User: Which surface does this nanobody cover on its target, a (2Fe-2S) ferredoxin domain-containing protein from Bacillota? These are the two starting sequences.
Target: MVTVQICVGSSCYLRGAPRIIDKLQELVADHGLSNRLILKGSFCLEQCTKGGVTLFINDDLLTGVRYEDIPELFASKILPAVKDVSG
Starting nanobody: QVQLQESGGGLVQAGGSLRLSCAASAALSSFKYHGWYRQAPGKERAAAAAAEKGLEVDAADSVKGRFTISRDNAKNTVYLQMNSLKPEDTAVYYCAAIREDDYERMYWGQGTQVTVSS

Backbone model:
């Protein structure tokens, strides 16, 4: 089970968190990942950087994330984490 | 334009409970996000809890397990149930909301004072 946390504090929210959440929810649905990936909101990730949104993918902290980064982030970081199978 | 009106604040003994209300001038279904924020004297406004349409949101660590956000769609009202209150919960509490058709504008109420005595 992979957990992706999106900062939903007011600063991150106004910097684009709702669009990021919408896109991630779309990608989870399109890839059939609802039972293998948990999306949740959180606060106080300490890394509210200017110009972007803070995310946490399991143990990995990502700062400065923008909406337009999400397709690449999903393919390069989230999908591999979900597909982490022995083999 | 959306109006948010907080109520339910007051003075309460440590260990007590309060329920704050945030009445909205629009249907709750028209909002993507409701948040409760608080500002203690000399501190910056900080998030306590929020509700995001279609997404679970963990409360802030300082209030986790003690504060619960809920809503009544018929009354266009969002609540913050505050249990096991502590003196450090003393603050002005603000309701915030974002409409689903305009993510760039956050609406805020004027705040309600909560004072927790030891």
């Amino acid at each position: 089970m992979v957990t992706v946390q999106i900062c939903v504090g007011s600063s991150c929210y106004l910097r684009g968190a709702p669009r990021i959440i919408d896109k991630l929810q779309e990608l989870v649905a399109d890839h059939g990942l609802s039972n293998r990936l948990i999306l949740k909101g959180s606060f106080c990730l300490e890394q509210c950087t200017k110009g972007g949104v803070t995310l946490f993918i399991n143990d990995d902290l990502l700062t400065g994330v923008r909406y337009e980064d999400i397709p690449e982030l999903f393919a390069s970081k989230i999908l591999p984490a979900v597909k982490d199978v022995s083999g | 334009q959306v109006q948010l009106q907080e109520s339910g604040g007051g003075l309460v003994q440590a260990g007590g409970s309060l329920r704050l209300s945030c009445a909205a001038s629009a249907a709750l279904s028209s909002f993507k996000y409701h948040g409760w924020y608080r500002q203690a004297p000399g501190k910056e406004r900080a998030a306590a809890a929020a509700a995001e349409k279609g997404l679970e949101v963990d409360a802030a660590d300082s209030v986790k397990g003690r504060f619960t956000i809920s809503r009544d769609n018929a009354k266009n009202t969002v609540y913050l149930q505050m249990n096991s209150l502590k003196p450090e919960d003393t603050a002005v509490y603000y309701c915030a909301a974002i409409r689903e058709d305009d993510y760039e504008r956050m609406y805020w109420g004027q705040g309600t004072q909560v004072t927790v005595s030891s």

Model: It covers a patch with two kinds of neighborhood. One is helical: target residues S10, Y13, L14, P18, I21, D22 and Q25, with the loop residues V8 and G9 beside them. The other is a strand edge, mainly L39, K40 and G41, with F43 close by. Everything here, structures and outcomes alike, is computed, and no assay stands behind it. Residues are numbered straight along each chain, not by an antibody scheme.

In the starting model, CDR1 of the binder brings K32 to the target's P18 and D22, and Y33 to V8 and Y13. CDR2 supplies E52, which hydrogen-bonds to Y13, then L55 against I21, L39 and K40, V57 against V8, G41 and F43, and D58 in a salt bridge with K40. CDR3 adds I98 on Y13, Y103 by P18, R19 and D22, and M106 on S10 and L14. The framework residues Y37 and W108 both rest on S10.

User: The first round is G54Y + R105T, one change in CDR2 and one in CDR3. What happens?

Model: The pair is predicted to strengthen binding, so it becomes the parent sequence. G54 already gives a backbone hydrogen bond to the target's Q25. Y54 keeps that bond and lays a side chain against Q25 as well, a plausible source of the gain. At 105, arginine and threonine both make only slight contact with L14. K32 also picks up contact with Y13. The changes come together, so neither can be credited alone.

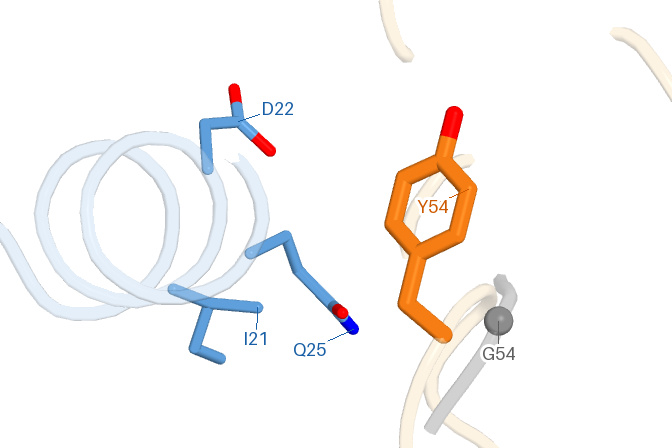
Close-up of G54Y, with the old side chain in gray, the new one in orange and the target's I21, D22 and Q25 in blue. Dashes in these pictures mark polar contacts in a single prediction; only those that persist from model to model count as bonds in the text.

User: On that parent, take K32G + Y33D + I98P. All three binder positions touch the target's Y13. How does the triple do?

Model: It scores far below the parent sequence, which stays in place. K32 also pairs with D22, and Y33 hydrogen-bonds to the backbone of V8. For the triple, the model can't place the binder with any confidence, so there are no new contacts to read. A likely factor is charge: the round removes a positive group near D22 and puts a negative one where an aromatic ring was. How the loss divides among the three is unknown.

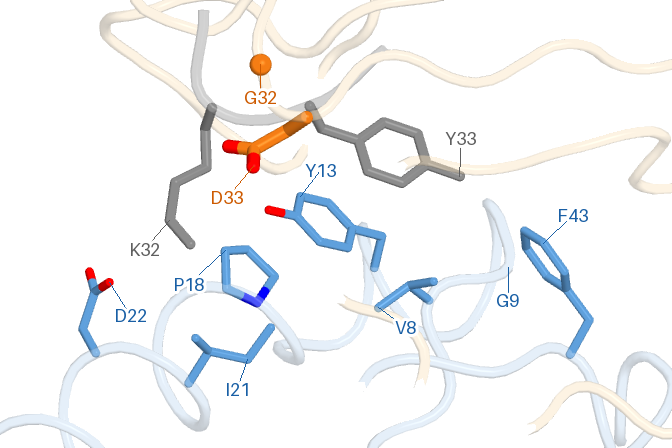
Close-up of Y33D and K32G, the variant laid onto the earlier design's pose, with the target's V8, G9, Y13, P18, I21, D22 and F43.

User: Now a single change in CDR2, E52D. The charge is the same and the side chain is one carbon shorter. Does that matter?

Model: Yes, computed binding goes down by a large margin, and the parent sequence is kept. E52 hydrogen-bonds to the target's Y13 and also lies against Y13 and I21. D52 holds on to the hydrogen bond but loses the packing on both residues. The shorter side chain probably covers less of this surface.

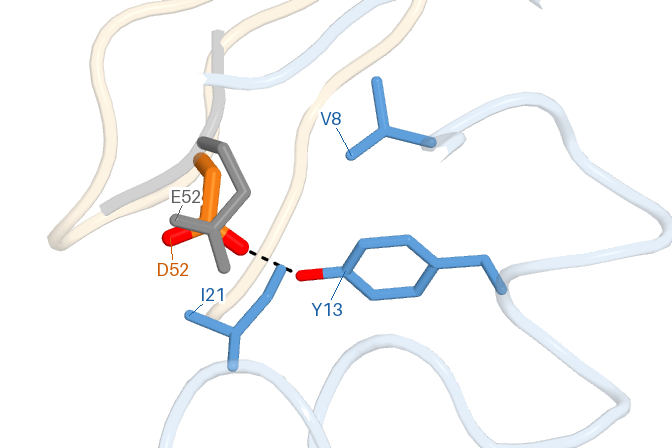
Close-up of E52D beside the target's V8, Y13 and I21.

User: What about Y103I in CDR3, which swaps an aromatic residue for an aliphatic one?

Model: It is expected to reduce affinity, a plain loss though not among the largest, and the parent sequence doesn't change. Y103 touches the target's P18, R19 and D22 and hydrogen-bonds to D22. I103 keeps only P18. Isoleucine has no hydroxyl, so it can't replace the bond to D22, which may explain the drop.

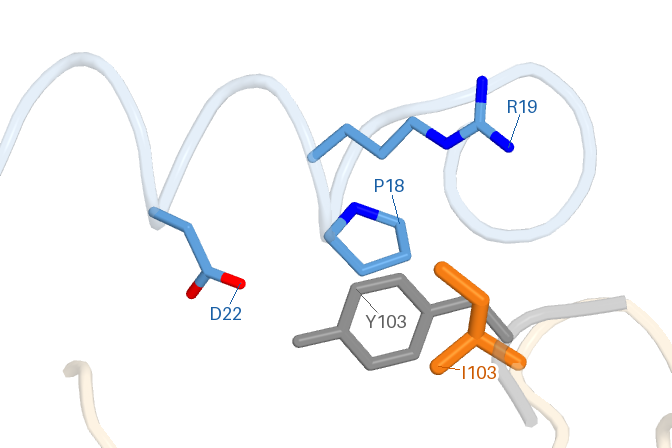
Close-up of Y103I beside the target's P18, R19 and D22.

User: The next round is K32R + D58E + D101Y, with one change in each CDR. Two of them keep their charge, and the third trades an acid for an aromatic. Where does it land?

Model: It scores above the parent sequence and replaces it. R32 keeps the salt bridge with the target's D22 and the packing on Y13 and P18, and adds a hydrogen bond to Y13. E58 keeps the salt bridge with K40 and the backbone bond to G41, and now packs on K40 too. Residue 101 has no steady contact before or after. Longer side chains with the right charge may be what helps, but the three aren't separated. There is a cost as well: Y103 lets go of R19 and D22, keeping P18.

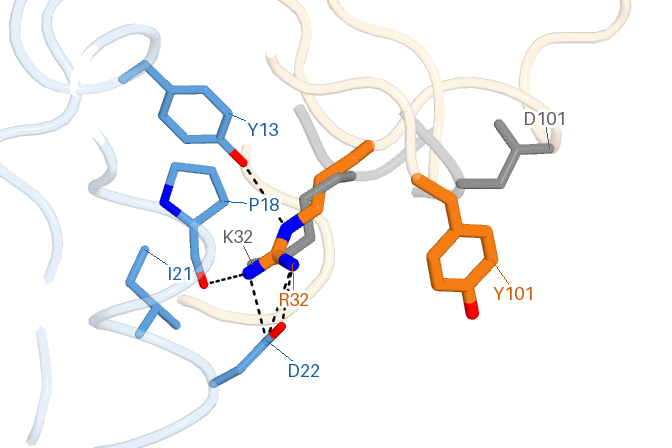
Close-up of K32R and D101Y beside the target's Y13, P18, I21 and D22.

User: E52D comes back on this new parent, joined by Y101D, which returns position 101 to aspartate. Same result as before?

Model: No. This time the pair scores level with the parent sequence, which is retained. The contacts at 52 change just as they did earlier: D52 keeps the hydrogen bond to the target's Y13 and loses its packing on Y13 and I21. Residue 101 still has no steady contact. Nothing in the contacts says why the same shortening is so costly in one background and neutral in this one, so the verdict on E52D depends on its surroundings.

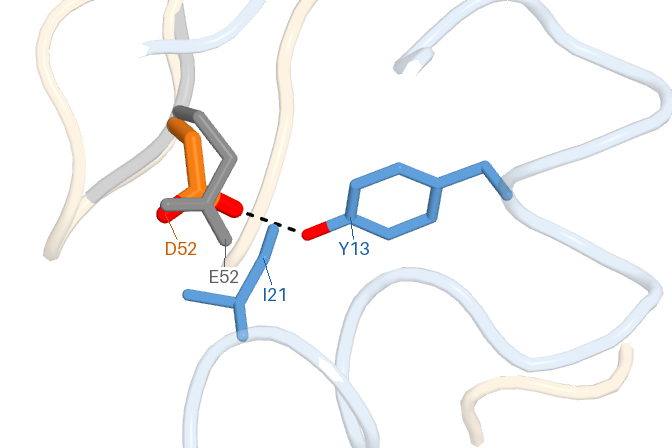
Close-up of E52D beside the target's Y13 and I21.

User: R32T + V57I changes CDR1 and CDR2 together. Position 57 sits over the target's V8, G41 and F43. What is the prediction?

Model: Computed binding goes down sharply, and the parent sequence stands. The model finds no trustworthy placement for this variant, so the fate of each contact is unknown. Threonine has no charge to offer D22, a reasonable suspect. V57I only enlarges an aliphatic side chain, yet it can't be cleared, because the two changes are never separated here.

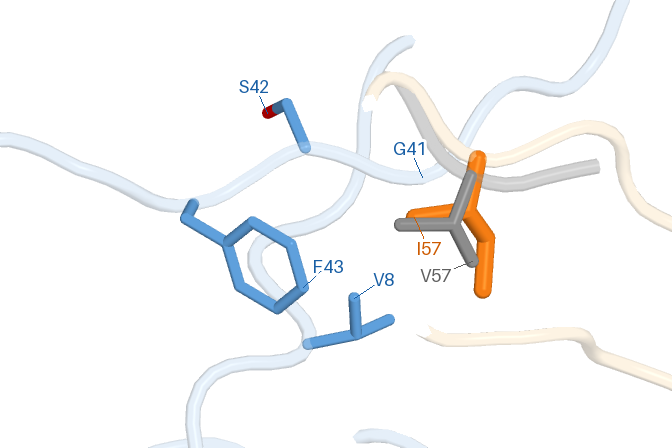
Close-up of V57I beside the target's V8, G41, S42 and F43.

User: Then R32F alone, a large aromatic in place of the arginine. Could it make up for the charge by packing on Y13 and P18?

Model: It is predicted to weaken binding greatly, so the parent sequence remains. The variant's pose is too uncertain to show what F32 touches. What it lacks is clear from its chemistry: phenylalanine can't form the salt bridge with the target's D22 or the hydrogen bond to Y13. As a lone change, this is the cleanest evidence that bulk at position 32 doesn't stand in for positive charge.

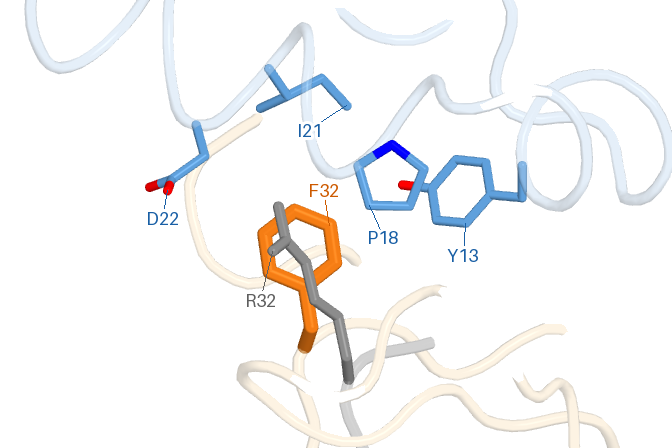
Close-up of R32F beside the target's Y13, P18, I21 and D22.

User: How about R32G + Y54W? It strips one side chain and enlarges another.

Model: The pair scores far below the parent sequence, which is kept. G32 has only a faint brush with the target's Y13, and the salt bridge with D22 is gone. W54 gains contact with I21 and still packs on Q25, but the backbone hydrogen bond to Q25 disappears. L55 also loses G41, and W108 loses S10. The missing charge at 32 is a likely contributor, while the effect of W54 by itself stays open.

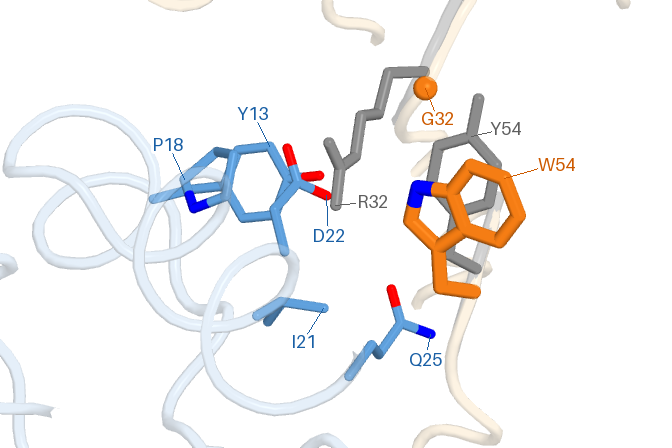
Close-up of R32G and Y54W beside the target's Y13, P18, I21, D22 and Q25.

User: A triple follows: R32K + Y33L + E58L. The first keeps its charge, and the other two become greasy.

Model: It is expected to reduce affinity by a large amount, and the parent sequence holds. K32 keeps the salt bridge with the target's D22 but not the hydrogen bond to Y13. L33 still touches Y13 and loses everything at V8, while L58 gives up the salt bridge with K40 and gains only packing on Q5. Y103 recovers its bond to D22, which is evidently not enough. Leucine offers neither a hydroxyl nor a charge, a likely reason for the loss, though the shares of 33 and 58 can't be told apart.

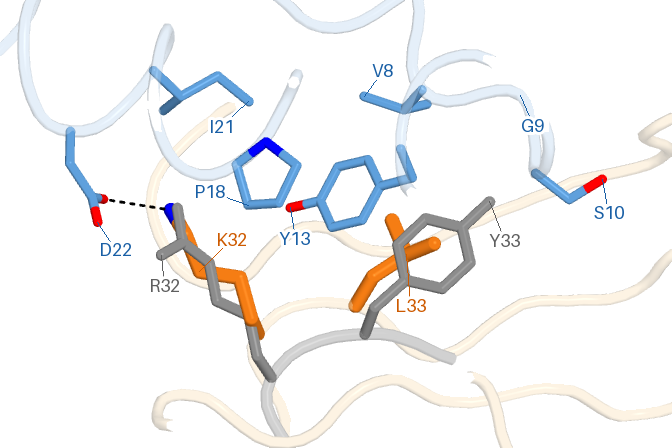
Close-up of R32K and Y33L beside the target's V8, G9, S10, Y13, P18, I21 and D22.

User: Y33S comes by itself. Serine keeps a hydroxyl but drops the ring. Is the hydroxyl enough?

Model: Apparently not: computed binding goes down steeply, and the parent sequence is unchanged. S33 still touches the target's Y13, but both the packing on V8 and the hydrogen bond to its backbone are lost. Nearby, E52 and L55 each lose a contact, with I21 and G41 respectively. Serine is probably too small to cover what the tyrosine covers.

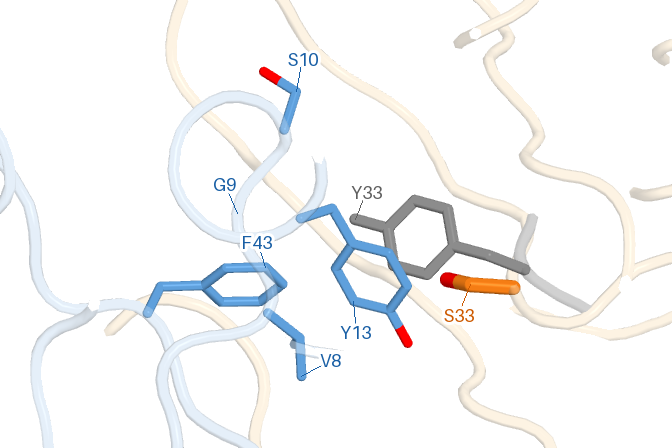
Close-up of Y33S beside the target's V8, G9, S10, Y13 and F43.

User: What does R32N + Y33E do, with two polar replacements side by side in CDR1?

Model: It is predicted to weaken binding by a wide margin, so the parent sequence carries on. No reliable pose comes out, and the contacts of N32 and E33 can't be described. The round exchanges a positive charge near the target's D22 for a neutral group and adds a negative one next door, which plausibly suits this acidic spot badly. Which change hurts more isn't resolved.

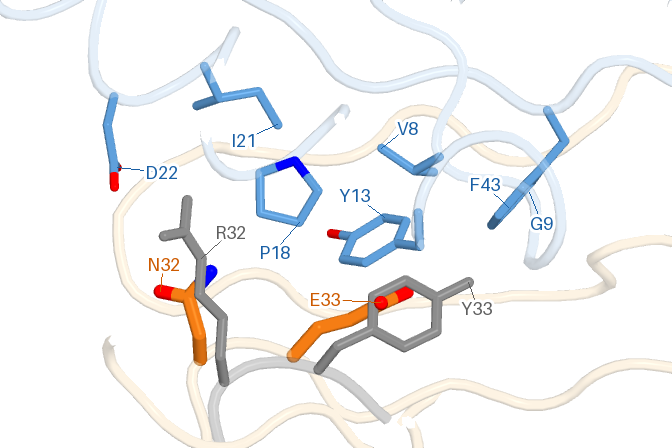
Close-up of Y33E and R32N beside the target's V8, G9, Y13, P18, I21, D22 and F43.

User: In CDR3, I98V trims one carbon from a residue resting on the target's Y13. Which way does that go?

Model: It scores above the parent sequence and takes its place. V98 still packs on Y13, and M106 now reaches Y13 too, alongside S10 and L14. The slightly smaller side chain may leave M106 more room. Since this change stands alone, the gain belongs to it.

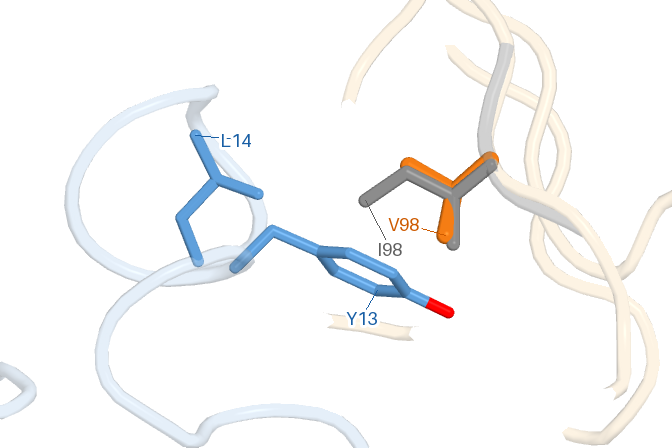
Close-up of I98V beside the target's Y13 and L14.

User: With V98 now in the parent, consider V57Y + V98I. The second restores the earlier isoleucine, and the first puts a large aromatic in CDR2.

Model: Computed binding goes down by a large margin, and the parent sequence is kept. Y57 has no steady contact, where V57 packs on the target's V8, G41 and F43. E56 loses its backbone bond with G41, and E58 shifts its packing from K40 to G41 and S42. I98 still rests on Y13. Tyrosine is probably too big for this spot. Isoleucine at 98 is the weaker choice on its own, so it may add to the loss.

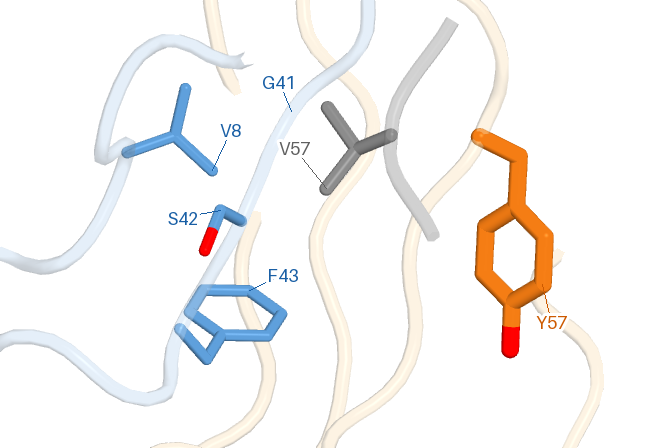
Close-up of V57Y beside the target's V8, G41, S42 and F43.

User: Y33W + E52R + L55K alters three contact residues at once. One stays aromatic, one flips its charge, and one turns from greasy to positive.

Model: The triple scores far below the parent sequence, which stays. Its pose is unsettled, so the new side chains can't be assigned contacts. In the parent, L55 packs on the target's I21, L39, K40 and G41, and a positive lysine there would sit close to K40. That repulsion is a fair suspicion, but the loss can't be pinned on any one of the three.

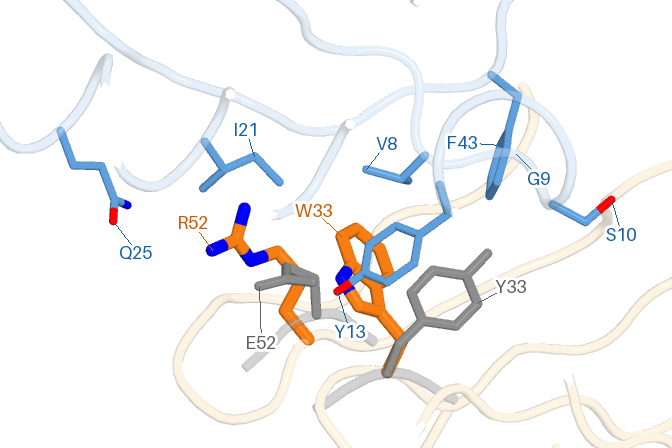
Close-up of Y33W and E52R, the variant laid onto the earlier design's pose, with the target's V8, G9, S10, Y13, I21, Q25 and F43.

User: R32K + E58D + V98M returns positions 32 and 58 to their starting residues and tries methionine at 98. What is the result?

Model: It is expected to reduce affinity, plainly but less than the worst rounds, and the parent sequence remains. K32 keeps the salt bridge with the target's D22 but loses the hydrogen bonds to Y13 and to the backbone of P18. D58 keeps its salt bridge with K40 and loses the packing there. M98 touches L14 as well as Y13, and Y103 regains D22, yet the total still falls. The likely theme is that the right charge with less contact is only partly sufficient, though M98 may share the blame.

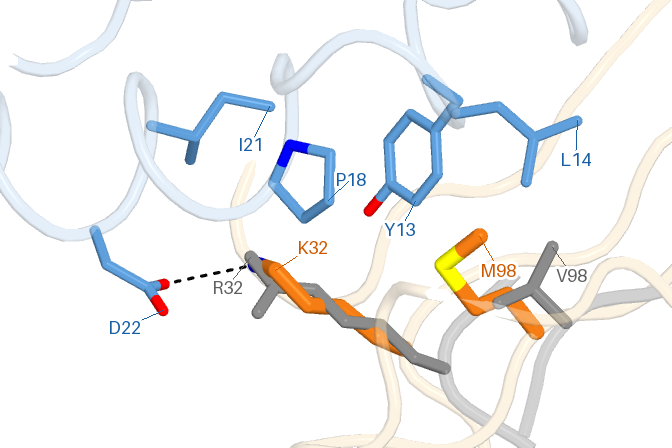
Close-up of R32K and V98M beside the target's Y13, L14, P18, I21 and D22.

User: What does T105I do, as a greasier residue near the target's L14?

Model: It leaves computed binding about where it was, so the parent sequence isn't replaced. I105 makes the same marginal contact with L14 that T105 does. A position this peripheral probably has little to give, even to a side chain that matches leucine in character.

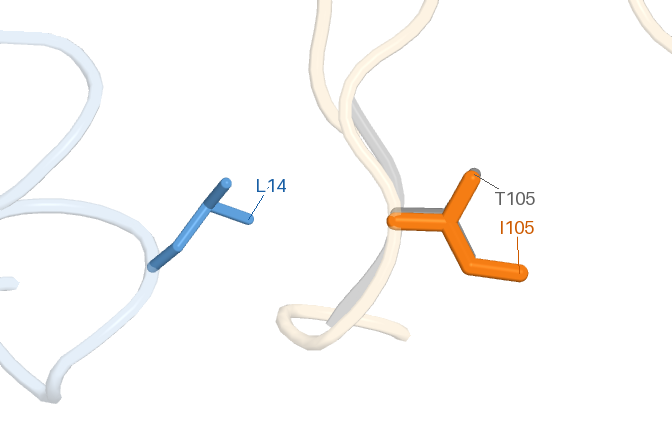
Close-up of T105I beside the target's L14.

User: And Y33N + E56P, a polar residue in CDR1 with a proline in CDR2?

Model: The pair is predicted to weaken binding heavily, and the parent sequence stays as it is. N33 touches the target's Y13 but loses both contacts with V8, much as serine does. P56 still shows the backbone bond with G41, so the contacts give no direct case against it. L55 loses G41 and M106 loses Y13. The smaller, ring-free residue at 33 is the likelier problem, but the proline isn't ruled out.

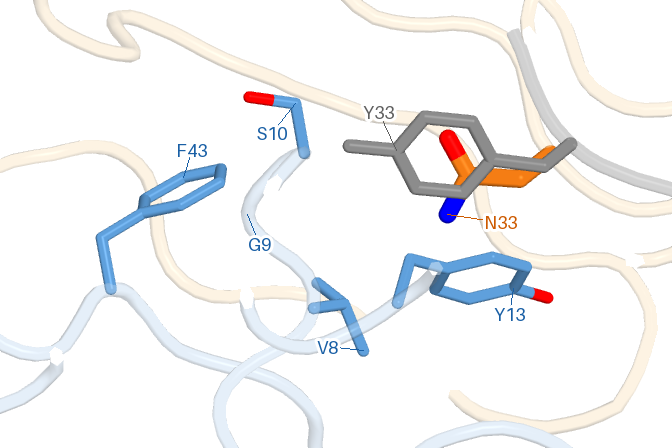
Close-up of Y33N beside the target's V8, G9, S10, Y13 and F43.

User: Which sequence is the best overall?

Model: It is the parent that I98V produces. Relative to the start it carries K32R + G54Y + D58E + I98V + D101Y + R105T. It is predicted to bind far better than the starting nanobody, and the model is confident of its interface. Whether it binds in reality is unknown.
Final nanobody: QVQLQESGGGLVQAGGSLRLSCAASAALSSFRYHGWYRQAPGKERAAAAAAEKYLEVEAADSVKGRFTISRDNAKNTVYLQMNSLKPEDTAVYYCAAVREYDYETMYWGQGTQVTVSS

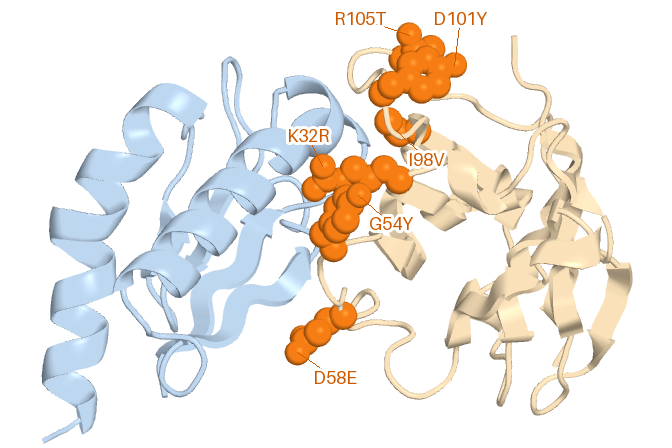
The whole final complex, with the target in pale blue, the binder in pale orange and the side chains that differ from the start as orange spheres.

User: So what does this target want from a binder?

Model: The predictions favor a few firm anchors and some careful fitting around them.

At binder position 32, they favor a long, positively charged side chain facing the target's D22, near Y13 and P18. Phenylalanine alone fails badly, and glycine, threonine and asparagine fail in combinations. Arginine looks better than lysine, but the two are never compared in isolation.

At 33, keep tyrosine, which packs on V8 and Y13 and hydrogen-bonds to the backbone of V8. Serine alone is much worse, and every round with another residue there also falls far, tryptophan included, though always with partners.

Along the strand edge, an acid at 58 suits K40, with glutamate perhaps ahead of aspartate. Aliphatic L55 and V57 fit their greasy surroundings. The rounds that change them all lose heavily, but none isolates either position. At 52, glutamate is the safer choice, since aspartate is costly in one background and neutral in another.

At 98, a small aliphatic residue suits Y13, and valine is better than isoleucine. Tyrosine at 103 is favored over isoleucine, although its bond to D22 isn't essential, because the best design does without it. Tyrosine at 54 comes with a gain, but its share is unproven. Positions 101 and 105 barely meet the target and deserve less attention.

Above all, avoid losing the positive charge near D22, shrinking Y33, or putting a large aromatic at 57.